# Reading a minibinder's interface with a bacterial acetyltransferase domain

The target is an N-acetyltransferase domain-containing protein from Bacilli, possibly one domain of a larger chain.

Target sequence: MKIRNATEQDAPGIARVHVDSWRAAYKEILPSEFLACISYEKRTTLWENNIADKTNYIVVSETDDGYITGFGTASKRATNTVANSGDLTSIYLLDEYHGQGIGKLLMKKLFFHFKKLDYQKVFVEVLEDNQTRFFYEYYGAQLIEKVQLQFGDTVVNELIYEWSNIDAVLKKL

The starting binder is a 76-residue minibinder: MRRLTREEREALREAVRGILEDFQPPPSDETLRRYVRRLIRLARARGLDSLEEIHDFAMKVAYEAARDGRLSFKRV

The target's site includes a helix bearing K42, R43 and L46, a hydrophobic patch around F34 and F151, a loop from R77 to T79, and neighbouring strands. All structures and binding effects here come from computation, not measurement.

Each variant carries mutations in the binder and is compared with the parent sequence, the best design up to that point.

## P to A at position 27, R to W at 46, R to T at 75

What do these mutations do to affinity for the target?

Prediction: They reduce it sharply, and no reliable complex emerges. In the parent, binder P27 rests on target F151, binder R46 hydrogen-bonds to the backbone of target A78, and binder R75 grazes target T79. Blame cannot be divided among them. The parent stays.

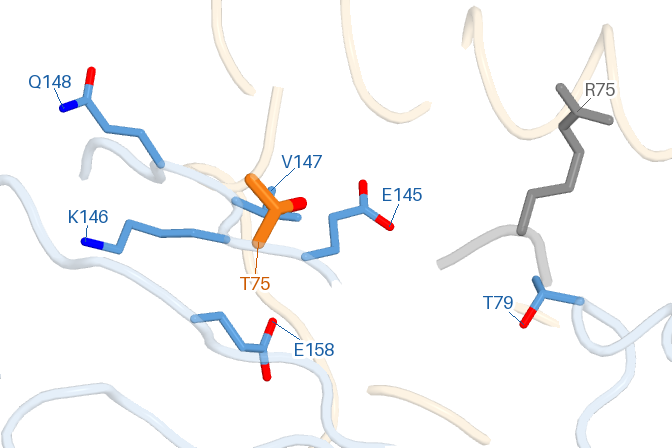
R to T at position 75, overlaid on the parent's pose near target T79, V147 and E158, with the old side chain gray, the new one orange and target residues blue. Dashes in these pictures mark polar contacts in a single prediction; only those that persist from model to model count as bonds in the text.

## F to V at position 23, P to D at 27, K to N at 60

Does this variant hold on to the target more tightly?

Prediction: Seemingly not; its grip loosens greatly, and its placement is uncertain. The parent's F23 lies against target K42, R43 and L46, its P27 against target F151, and its K60 against target A78. Any of these replacements could cost nonpolar contact.

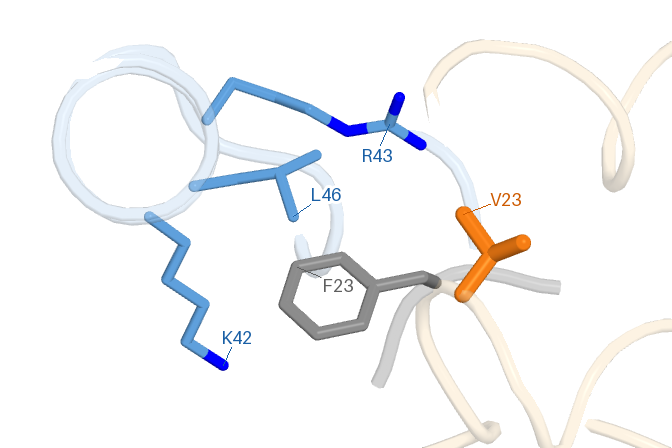
F to V at position 23, with target K42, R43 and L46.

## K to F at position 74

How does K to F change affinity?

Prediction: Probably raises it. In this binder loop, lysine touches target F123 and I160, whereas phenylalanine settles against target V147 and L149. An uncharged ring plausibly suits these hydrophobic strand residues better. This variant becomes the parent sequence.

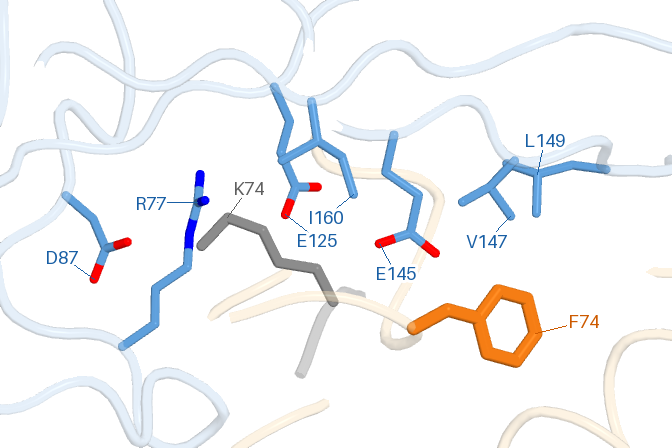
K to F at position 74, with target V147, L149 and I160.

## Y to A at position 63

What does Y to A do to affinity?

Prediction: Leaves it about the same. The tyrosine, in the binder's third helix, contacts target L46 and N49 and hydrogen-bonds to the latter. Alanine makes no lasting contact, and binder R67 loses touch with target T89. Visible contacts evidently can be dispensable. The parent is kept.

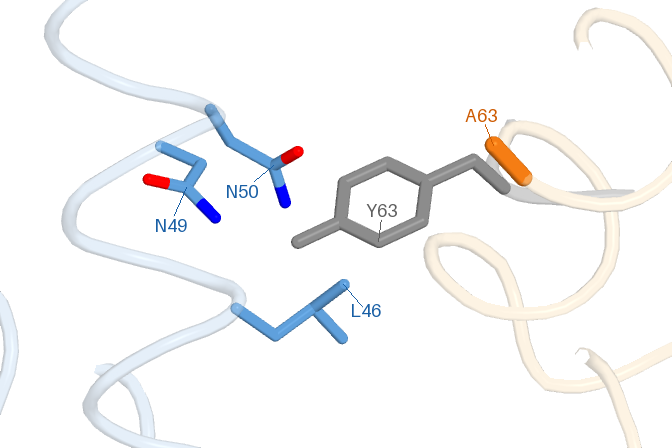
Y to A at position 63, with target L46, N49 and N50.

## R to K at position 67

Does the lysine variant hold on more tightly?

Prediction: Seemingly not; its grip loosens. Despite the nearby positive charge of target R77, the arginine lies against target W47, N50 and T89 and hydrogen-bonds to N56 and S75. Lysine reaches only target L46 and N50, bonding to N50. Since both are positive, arginine's flat tip and multiple donors probably matter more than charge.

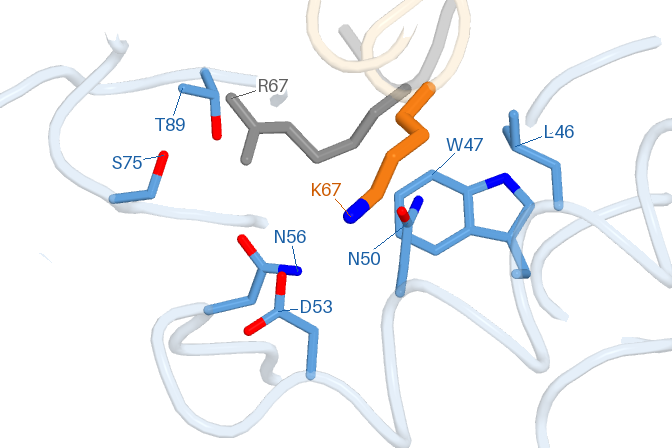
R to K at position 67, with target W47, N50, N56 and S75.

## Q to D at position 24

How does Q to D change affinity?

Prediction: Probably lowers it greatly, leaving no trustworthy pose. The glutamine only brushes target F34 and F151, so its contacts do not explain this. A charge beside that hydrophobic patch may be costly, or the binder's loop may change shape.

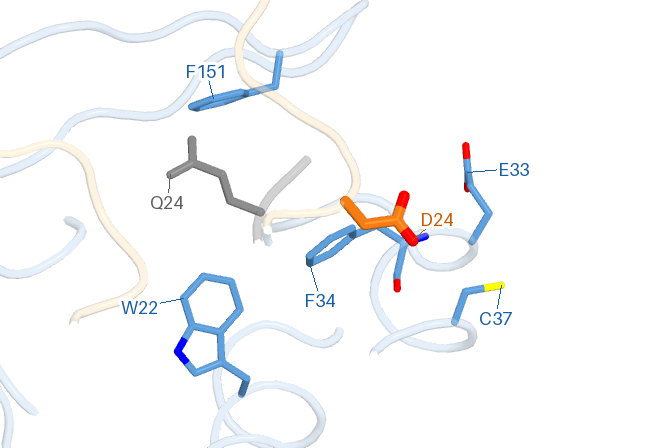
Q to D at position 24, overlaid on the parent's pose near target F34 and F151.

## P to S at position 25, L to I at 42, F to M at 57

What does this trio do to affinity?

Prediction: Reduces it sharply, with no dependable docking. Binder P25 normally nestles among target L30, P31, F34 and F151, while binder L42 and F57 meet target T79 and A78, respectively. Polar serine looks ill suited to that patch, but its effect is not isolated.

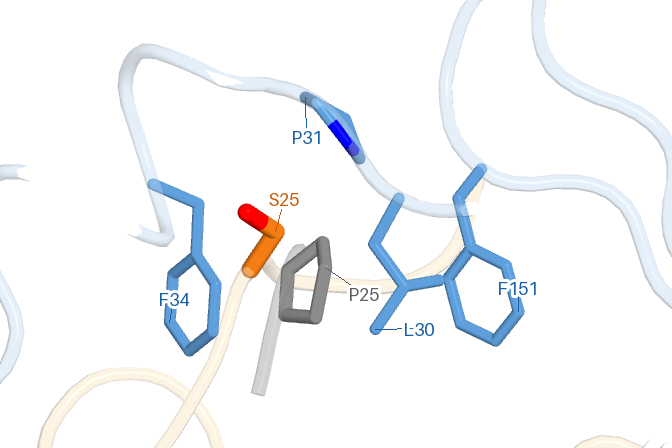
P to S at position 25, overlaid on the parent's pose near target L30, P31, F34 and F151.

## P to V at position 25

Does the valine variant hold on more tightly?

Prediction: Seemingly not; its grip loosens. Of proline's partners, valine keeps only target F34. New backbone hydrogen bonds form to target R43 and W22, but binder D22 and F23 lose packing against target K42 and R43. Hydrophobicity alone seems insufficient; proline's ring may also shape the loop.

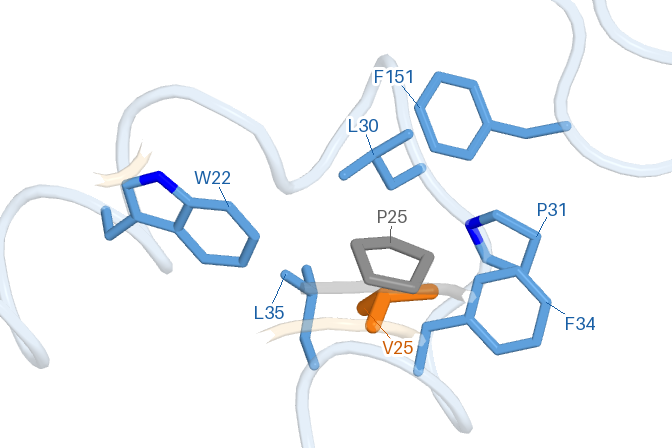
P to V at position 25, with target L30, P31, F34 and F151.

## F to M at position 23

How does F to M change affinity?

Prediction: Probably lowers it greatly, and the binder cannot be placed with confidence. Phenylalanine, in the binder's first helix, covers target K42, R43 and L46, while its backbone hydrogen-bonds to R43. Flexible methionine presumably cannot replace a broad ring against these long side chains.

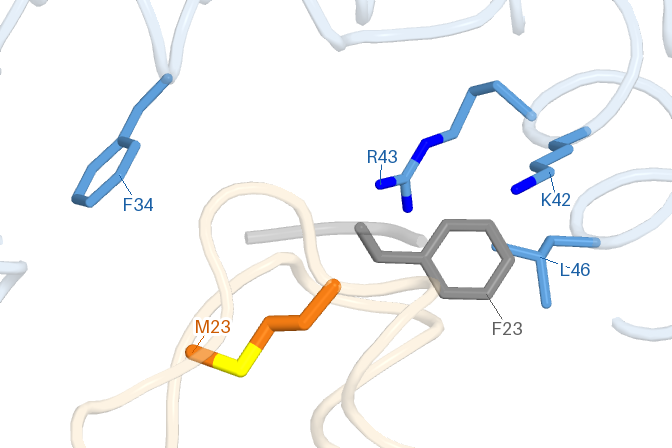
F to M at position 23, with target K42, R43 and L46.

## D to W at position 22

What does D to W do to affinity?

Prediction: Reduces it. Tryptophan still touches target K42 but gives up aspartate's salt bridge to it. Next door, binder F23 loses packing against target K42 and R43. Both lost charge pairing and added bulk could contribute.

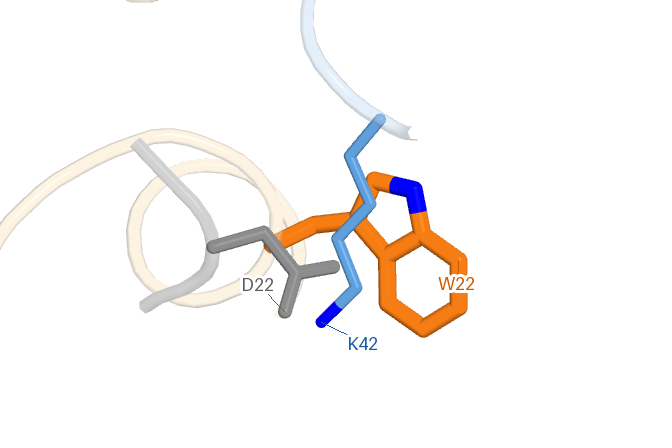
D to W at position 22, with target K42.

## A to M at position 66

Does the methionine variant hold on more tightly?

Prediction: Seemingly not; its grip loosens. Alanine in the third helix fits against target L46, which methionine scarcely reaches. The binder shifts, and its F23 leaves target K42 and R43 for F34. There is probably too little room for the longer side chain.

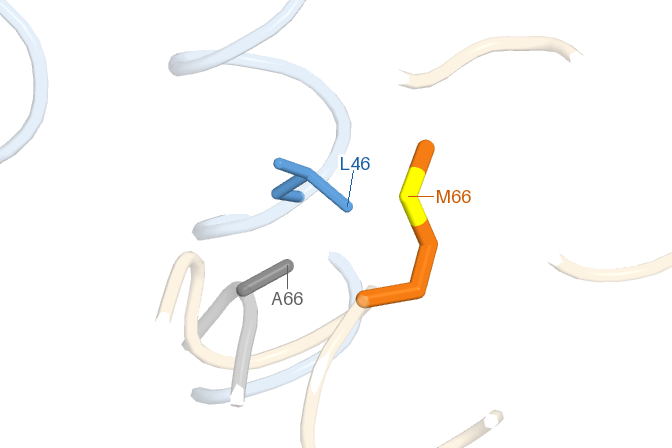
A to M at position 66, with target L46.

## F to Y at position 23, P to V at 26, Y to Q at 35

How do these mutations change affinity?

Prediction: They probably raise it. Binder Y23 retains phenylalanine's contacts with target K42, R43 and L46, including the backbone hydrogen bond. Binder position 26 skims target F151 before and after, and position 35 skims target L149, now also V147. Such similar contacts neither explain the gain nor single out a mutation. All three enter the parent sequence.

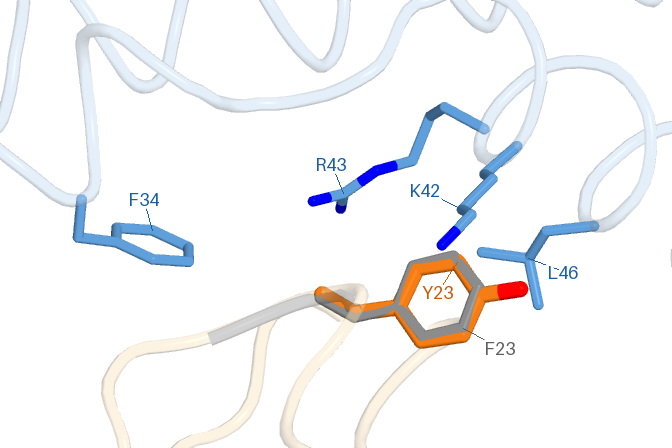
F to Y at position 23, with target K42, R43 and L46.

## E to Q at position 64

What does E to Q do to affinity?

Prediction: Leaves it essentially alone. Glutamine keeps the hydrogen bond to the backbone of target A78 but loses contact with target R77, and binder T31 loses its bond to target Q150. Negative charge seems unnecessary here. The parent stays.

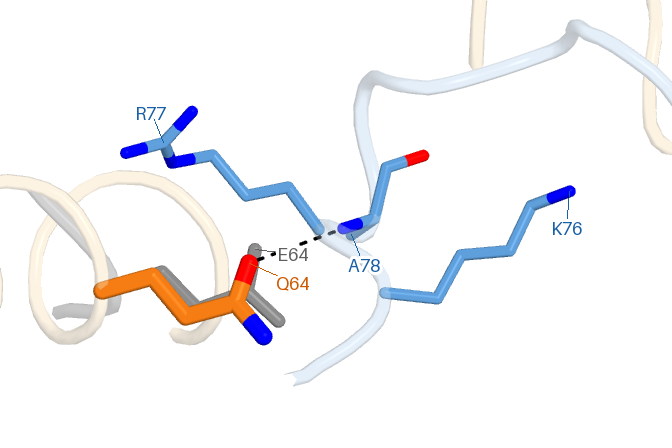
E to Q at position 64, with target R77 and A78.

## P to I at position 25, T to E at 31, A to L at 65

Does this variant hold on more tightly?

Prediction: Seemingly not; its grip loosens greatly. Isoleucine abandons proline's hydrophobic patch. Glutamate merely grazes target Q150, whereas threonine bonded to its backbone and touched target L149. Binder position 65 has no persistent contact either way. The result fits a preference for proline without proving it.

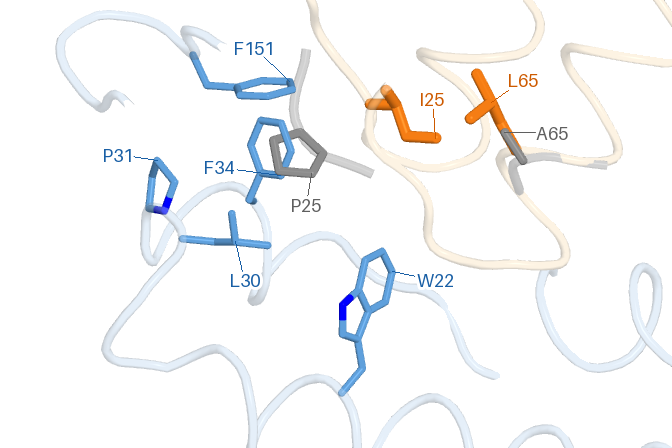
P to I at position 25 and A to L at 65, with target L30, F34 and F151.

## Y to F at position 23, P to I at 25, S to A at 72

How does this combination change affinity?

Prediction: Probably lowers it greatly, with no credible pose. Phenylalanine has already been accommodated at binder position 23, so suspicion falls on the others. Isoleucine again replaces the proline beside target F34, and alanine removes the hydroxyl that hydrogen-bonds to target E158.

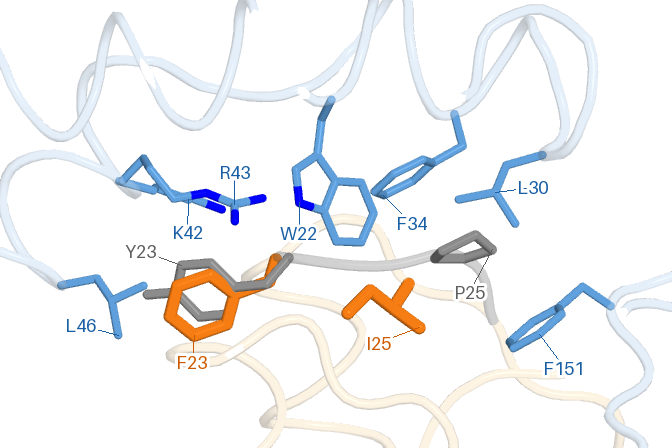
Y to F at position 23 and P to I at 25, overlaid on the parent's pose near target F34, R43 and L46.

## R to L at position 46, D to H at 68, V to H at 76

What do these mutations do to affinity?

Prediction: They reduce it sharply, leaving the complex unresolved. Leucine cannot make binder R46's hydrogen bond to target A78, and histidine lacks the negative charge pairing binder D68 with target R77. Binder V76 has only glancing contacts with target V82 and E145. The effects cannot be separated.

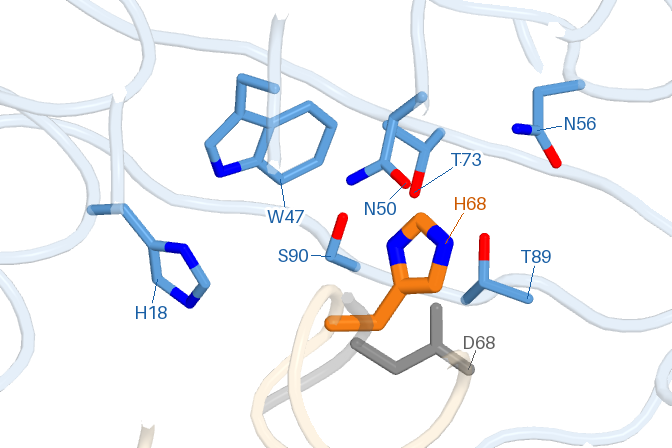
D to H at position 68, overlaid on the parent's pose near target W47, N50 and T89.

## R to Q at position 46

Does the glutamine variant hold on more tightly?

Prediction: Seemingly yes, by a large margin. This second-helix residue trades its hydrogen bond to target A78 for contact with target T81, and the binder shifts. Binder G69 and F74 gain backbone hydrogen bonds to target W22 and Q150, and binder L71 meets target Y26. Meanwhile binder P25 and P27 release target F151, and binder S28 releases Q150. The shorter, neutral side chain may permit a better overall seating. This becomes the parent sequence.

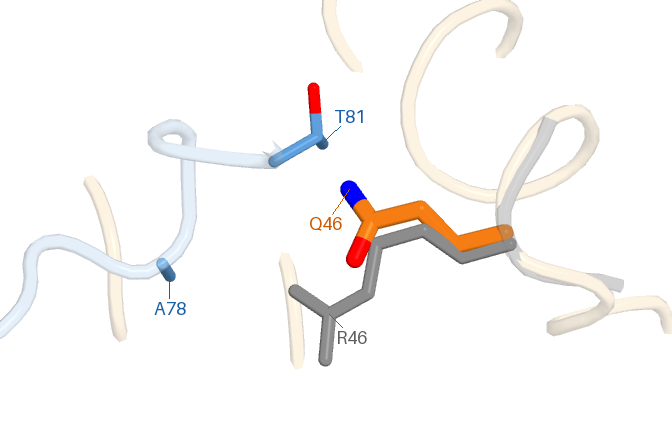
R to Q at position 46, with target A78 and T81.

## D to L at position 68

How does D to L change affinity?

Prediction: Probably lowers it greatly. Leucine still touches target T89 but loses the salt bridge to target R77 and the backbone hydrogen bond to target Y92. The binder shifts, regaining its earlier contacts with target F151 and Q150 while losing packing against K42, R43 and L30. Aspartate may offset the binder's positive R67 and R70 near target R77.

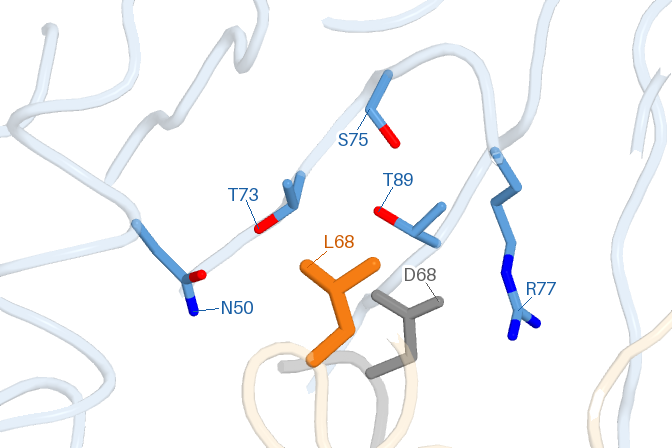
D to L at position 68, with target R77 and T89.

## What this target wants from a binder

The best design overall carries K to F at position 74, F to Y at 23, P to V at 26, Y to Q at 35 and R to Q at 46. It is predicted to bind far better than the start, with a confidently modelled interface.

Final sequence: MRRLTREEREALREAVRGILEDYQPVPSDETLRRQVRRLIRLARAQGLDSLEEIHDFAMKVAYEAARDGRLSFFRV

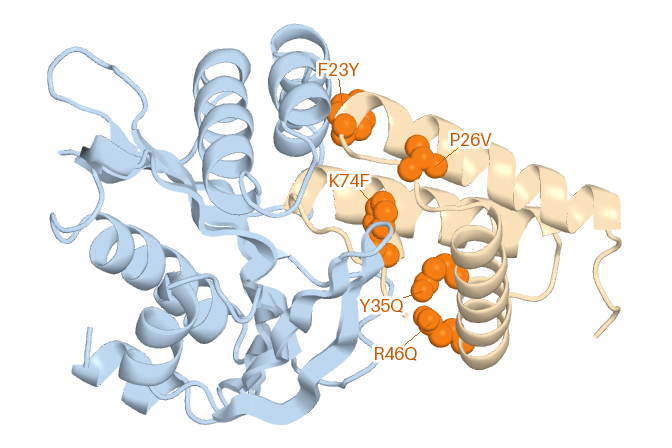
The final complex, with the target pale blue, the binder pale orange and side chains that differ from the start as orange spheres.

Along the target's K42 to L46 helix, the predictions favor aspartate at binder position 22, an aromatic ring at 23 and a small side chain at 66. They favor proline at binder 25 against target L30 and F34, arginine at 67 beside target W47, and aspartate at 68 opposite target R77.

They also favor glutamine over arginine at binder 46 and phenylalanine over lysine at 74. In the final model, the binder's tail lies along the target's Q148 to Q150 strand, with binder L71 and F74 against target F151 and binder R75 paired with target E125 and E158.

Binder positions 63 and 64 tolerate the changes tried. The predictions disfavor aspartate at 24, methionine at 23, added bulk at 66, and giving up the proline at 25, the arginine at 67 or the salt bridges at 22 and 68.